The target was the RNA polymerase sigma factor SigZ from Cesiribacter andamanensis, possibly a single domain of it. The site was a mostly helical surface of small hydrophobic and polar side chains, bordered by loops and the end of the chain.

Target sequence: MPPEQRLAVCLAEMLQLLPEGDRLPLQWADLEGLPQEEVARRLNMSLSGAKSRIQRARIKLRQQLEECCTVALDSGGKITDYYPKKGC

Starting binder, a 119-residue nanobody: QVQLQESGGGLVQAGGSLRLSCAASGITSNLYNMAWYRQTPGKQRERIAIISSTGKTNYVDSVKGRFTISRDDAKNTMYLQMNSLIPEDTAVYYCNLVDYGRPGFPEFWGRGTQVTVSS

Modelled complex:
């Protein structure tokens, strides 16, 4: 499996491990590309509330990825390998 | 084709325990996650527990400490041990699987099994 595909699996799995209150806003906004107004409607909250929820969820996902996913880069910054760390 | 079969549902008195099983067939790798959802009439299906391909788990607050999800990769089977059951746990419980070994990370669902908790 190419490193890009292995990274995509890690991303998808880390996203799934988030609580649903964080996972769904990220899935709708960042993976499915829905407008933040539509995300707010699905969450039954204000637009500003939905934006805040999405931002916090992005931070949680980034932190989890940094702690659990290791990437190898070449001299040009291209991802050459990736795998999850032990314990994740 | 991946198929999921739930078992272990039924009628139980409050305070009791049940163990649900979900056997997956048609799996070609262990690179998948599995989850339990439940649904009561008039409500949307709710994910209550998830177990990753590496065994990491997450639970909703309403079941933490009472329910335990586990998996047996040799049998491609997931379990849900449900203890200290209350009438509010009455629902149809569905098995869910996402297969990361296949392009598009397809999602599969079981048919559901009824759990009824009586007082």

All structures and binding changes were computed, and none was measured in the laboratory. Residues are numbered sequentially along each chain, without an antibody scheme.

Initially, the binder's L31 (CDR1), Y100 and F105 (CDR3) gathered around target V9. CDR2 met target E13, Q16, L17 and C88, and framework R47 hydrogen-bonded to the target backbone at Q16 and L18. Each trial modified the reference, meaning the best design so far.

The first trial combined N33D and F105G, and predicted binding fell steeply. Binder F105 had covered target A8, V9 and A12, while N33 only grazed target E13 and Q16. The variant could not be placed reliably. Losing the ring or bringing an acid near E13 could each have been responsible.

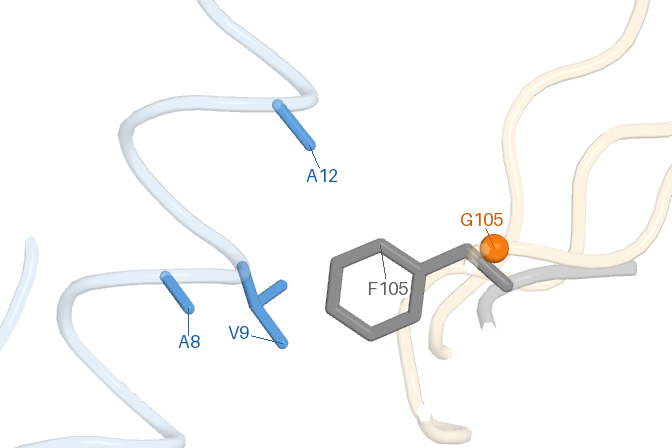
F105G overlaid on the earlier pose, with the old side chain gray, the new residue orange and target A8, V9 and A12 blue. In every panel, a dashed line is a polar contact in that particular model; some don't hold up in repeat predictions, and the text doesn't count them.

Introducing Y32R and Y100G gave much looser predicted binding. Binder Y100 had rested against target V9, A12 and E13, whereas Y32 hardly reached E13. No dependable pose emerged, but glycine could not have filled the space left by Y100.

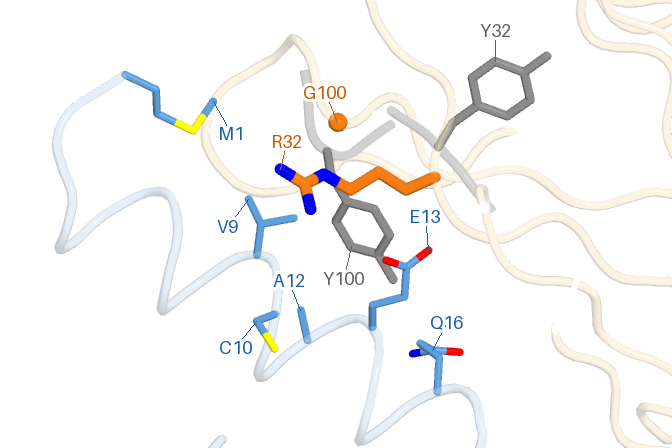
Y100G and Y32R overlaid on the earlier pose near target V9, A12, E13 and Q16.

S53T and Y100K were evaluated next, and this binder was predicted to bind far more weakly than the reference. Binder S53 had hydrogen-bonded to target E13 through both backbone and side chain. The new arrangement was uncertain, though lysine at 100 seemed a poor substitute for a ring beside the target's nonpolar V9 and A12.

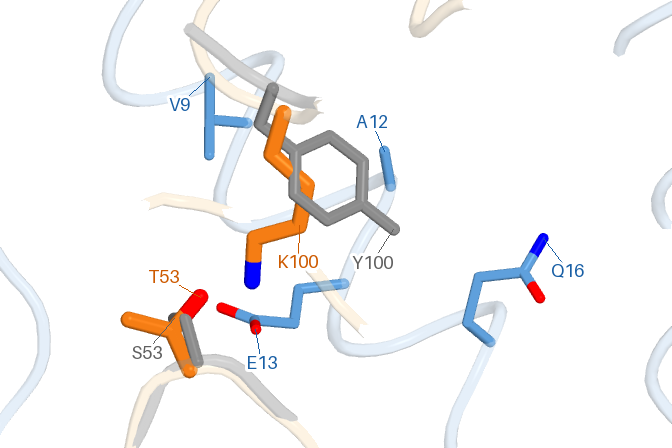
Y100K and S53T overlaid on the earlier pose near target V9, A12, E13 and Q16.

For the Y32N and T54G variant, the modelled interface bound better, and it became the reference. Binder position 32 lost its faint contact with target E13, and position 54 gave up a hydrogen bond to the backbone of target C88. Meanwhile, binder N33 and S52 gained bonds to the target backbone at E13 and C88 respectively, although Y100 left target V9. The smaller residues may have let their neighbours settle closer, but neither substitution was tested alone.

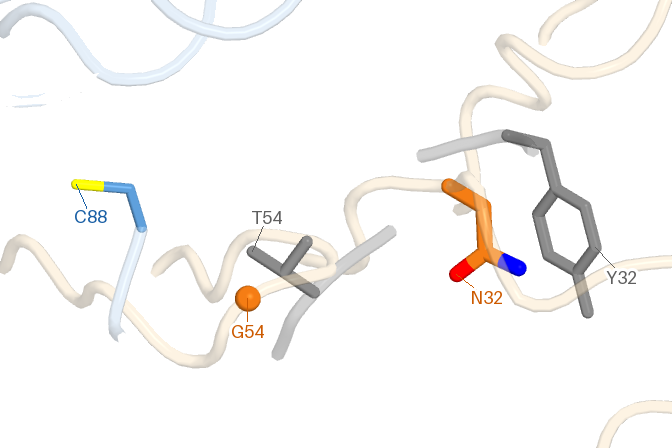
T54G and Y32N with target C88.

Following S53N and Y100L, the target was predicted to be bound far less well. In this reference, binder Y100 lay against target A12 and E13 and hydrogen-bonded to Q16 and the A12 backbone; leucine kept only the E13 packing. Binder N53 held E13 through its backbone instead of its side chain, and N33 lost its new bond.

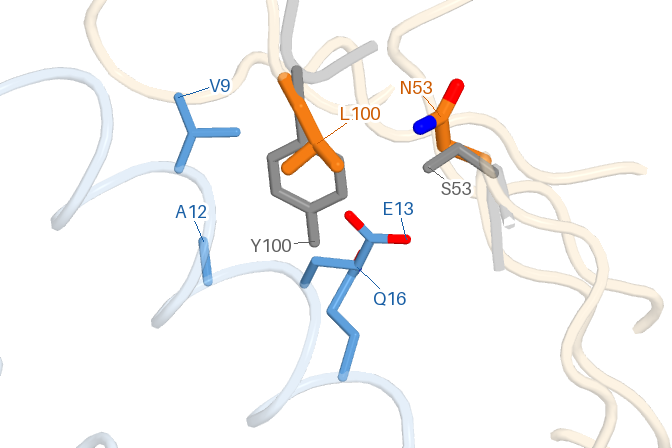
Y100L and S53N beside target V9, A12, E13 and Q16.

With L31M and S53D, computed binding dropped sharply. Binder L31 had touched target V9, and S53 had bonded to target E13. No trustworthy placement resulted, but aspartate would plausibly repel the glutamate that serine had held.

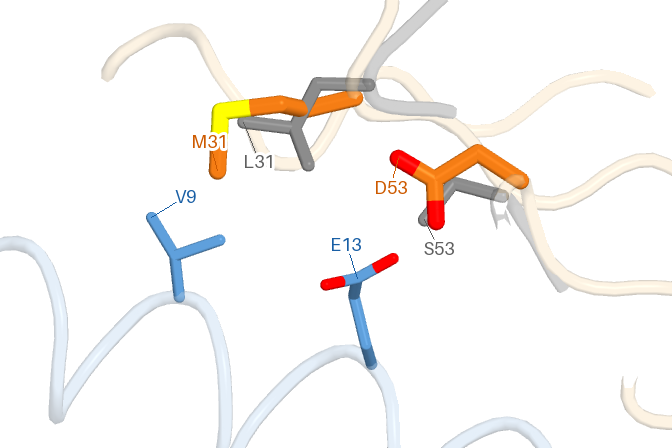
S53D and L31M overlaid on the earlier pose near target V9 and E13.

When I50L and Y100R were introduced, the prediction was much looser binding. Binder I50 had sat against target Q16 and L17, and Y100 against A12 and E13. The new contacts were unresolved. As with lysine, a positive charge near target E13 did not appear to compensate for the ring, though I50L may also have contributed.

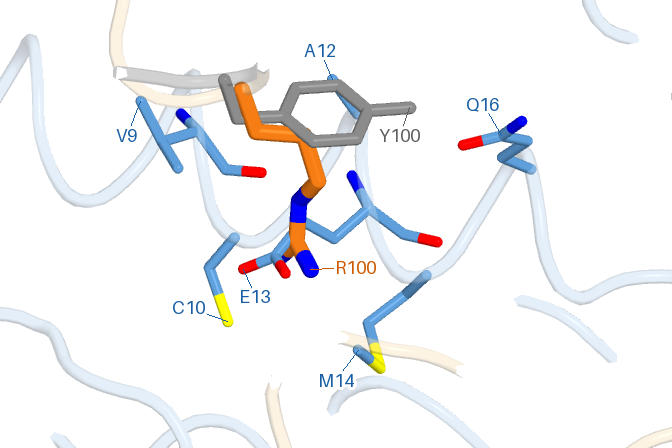
Y100R overlaid on the earlier pose near target V9, A12, E13 and Q16.

A binder carrying G54Q and F105V was expected to bind far more weakly than the reference. Binder G54 had skirted target G87 and C88, and F105 had covered target V9 and A12. Without a reliable pose, crowding by glutamine and the short reach of valine both remained possible causes.

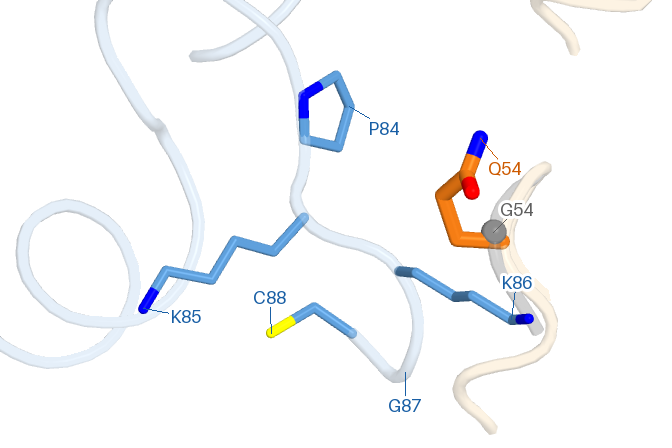
G54Q beside target residues P84 to C88.

For the G101A and F105Y variant, the interface was predicted to bind better, and both substitutions were carried forward. Binder Y105 covered target V9 and A12 as phenylalanine had, while position 101 made no lasting contact before or after. Elsewhere, binder Y100 regained target V9, N33 settled against target E13, and S53 recovered its backbone bond to E13. Alanine may have stiffened CDR3, or tyrosine may have adjusted its seating.

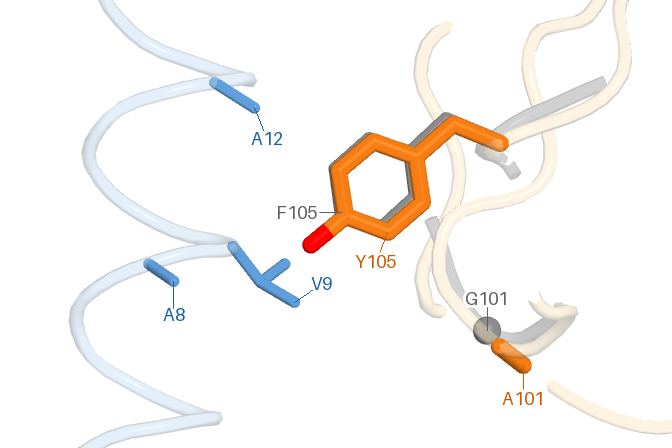
F105Y and G101A with target A8, V9 and A12.

After S52I and Y105V, the modelled hold on the target was far poorer. Binder V105 lost steady contact with the target, consistent with a need for a larger side chain. Binder I52 touched target E13 and L17 but lacked serine's hydroxyl and its bond to C88. Nearby contacts shifted too, with binder R47 losing its bond to target L18 and gaining one to Q16.

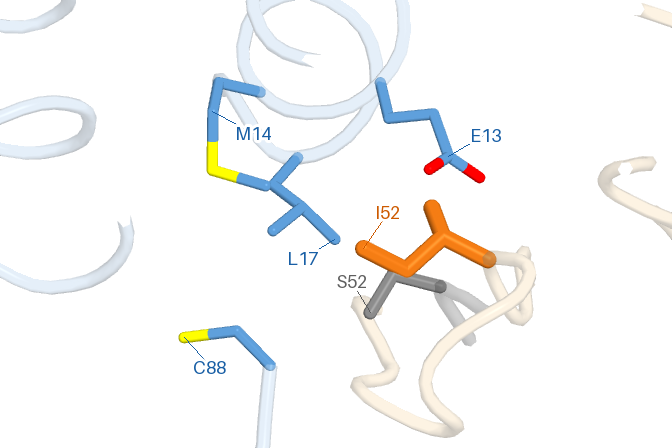
S52I among target E13, M14, L17 and C88.

With L31I and G54A, predicted binding went down substantially. Isoleucine, which branches closer to the backbone, scarcely reached target V9, where leucine had fitted. Binder A54 gained contact with target C88, but this either failed to compensate or was itself unfavorable.

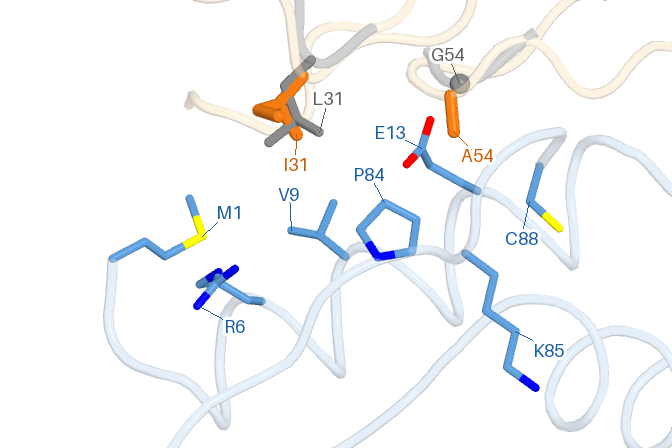
G54A and L31I with target residues including V9, E13 and C88.

Introducing the reversions G54T and Y105F loosened predicted binding. Binder T54 again bonded to the backbone of target C88, and F105 covered target A8, V9 and A12. However, binder S52 lost its bond to C88, and N33 and S53 each lost a contact with target E13. As in the starting design, threonine's bond seemed to come at the expense of the one from S52.

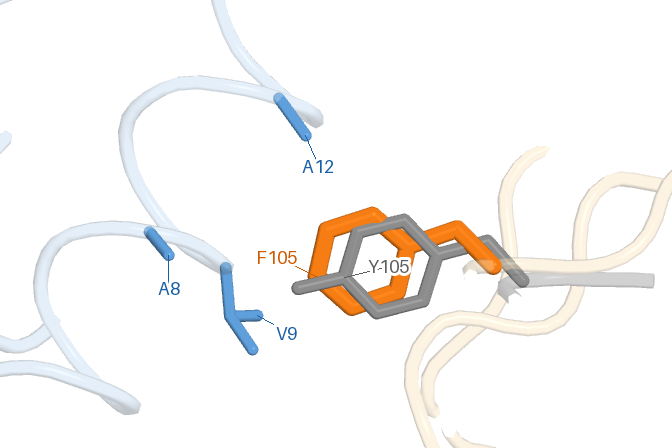
Y105F beside target A8, V9 and A12.

N32L and S53T were evaluated together, giving a binder computed to bind more weakly than the reference. Binder position 32 still only brushed target E13, and T53 kept both hydrogen bonds to it. The contacts did not explain the decline.

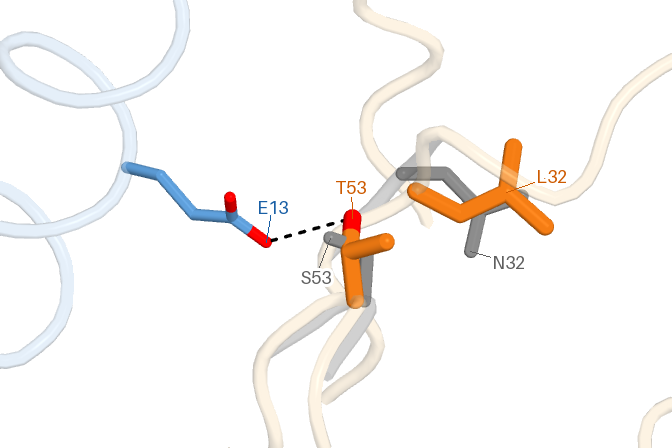
S53T and N32L beside target E13.

For the G54T and Y105I variant, the modelled interface bound far worse. No pose was dependable, but G54T had cost less when paired with phenylalanine at 105. That comparison suggested that an aromatic ring suited target V9 and A12 better than a branched aliphatic group did.

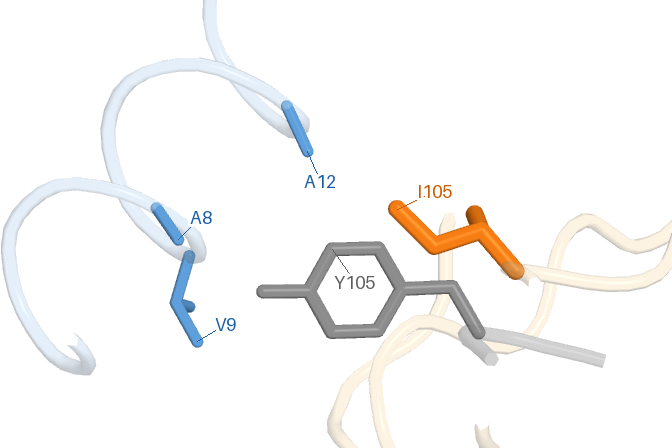
Y105I with target A8, V9 and A12.

Following I50Q and T57A, the target was expected to be bound much less well. Binder Q50 made hydrogen bonds to the backbone of target Q16 and L17 but no longer packed against Q16, and A57 lost a marginal contact with L17. Binder K56 and N58 also let go of L17, and N33 of target E13. The new bonds apparently did not repay these losses.

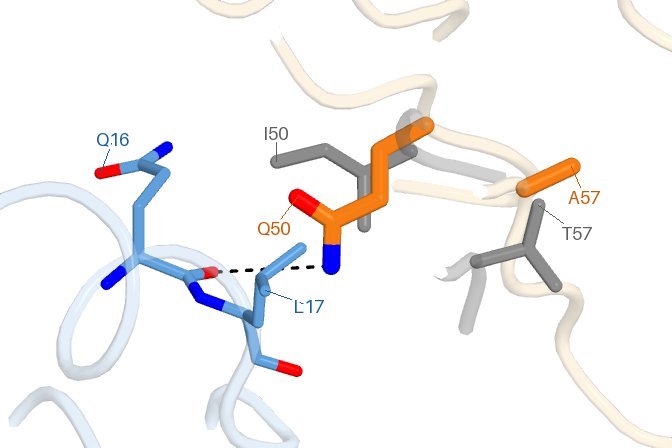
I50Q and T57A beside target Q16 and L17.

With N58Y and Y100N, computed binding fell markedly. Binder position 58 exchanged a hydrogen bond to the backbone of target L17 for contact with P19. Binder N100 touched target E13 and bonded to Q16 but no longer reached V9 or A12, and Y105 also slipped off V9, probably leaving that nonpolar patch more exposed.

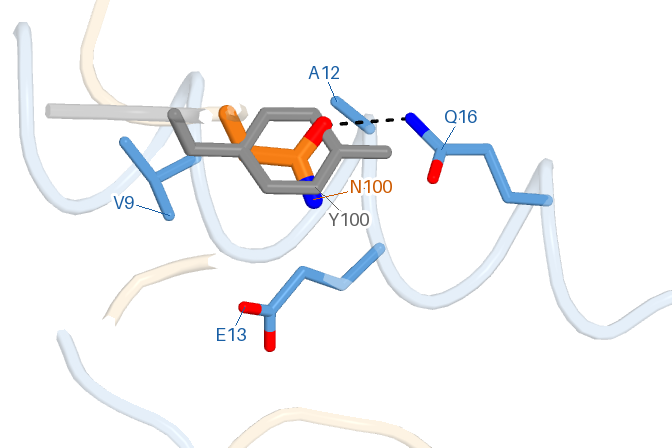
Y100N beside target V9, A12, E13 and Q16.

The best design carried Y32N, T54G, G101A and F105Y. It was predicted to bind far better than the starting nanobody, with moderate confidence in the modelled interface.

Final sequence: QVQLQESGGGLVQAGGSLRLSCAASGITSNLNNMAWYRQTPGKQRERIAIISSGGKTNYVDSVKGRFTISRDDAKNTMYLQMNSLIPEDTAVYYCNLVDYARPGYPEFWGRGTQVTVSS

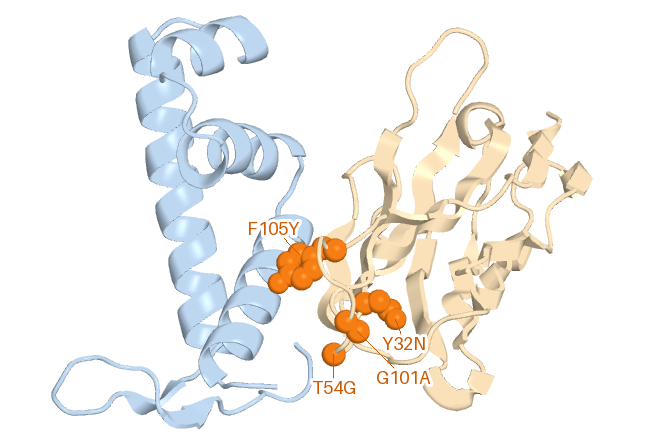
The final complex, with the target pale blue, the binder pale orange and the side chains that differ from the start as orange spheres.

Against this target, the predictions favored two aromatic residues, binder Y100 and Y105, over target V9 and A12, with L31 alongside. In CDR2 they favored small hydrogen-bonding side chains: S53 for target E13, S52 for the backbone of C88 and N58 for the backbone of L17. Hydrophobic binder I50 covered target Q16 and L17, supported by R47 and K56, which were never varied. At the margins, the favored binder had asparagine at 32, glycine at 54 and alanine at 101.

Because substitutions came in pairs, these individual preferences remained inferences. The predictions argued against removing either ring, placing acids near target E13, enlarging binder positions 52 to 54, or trading the packing at 50 for polar bonds.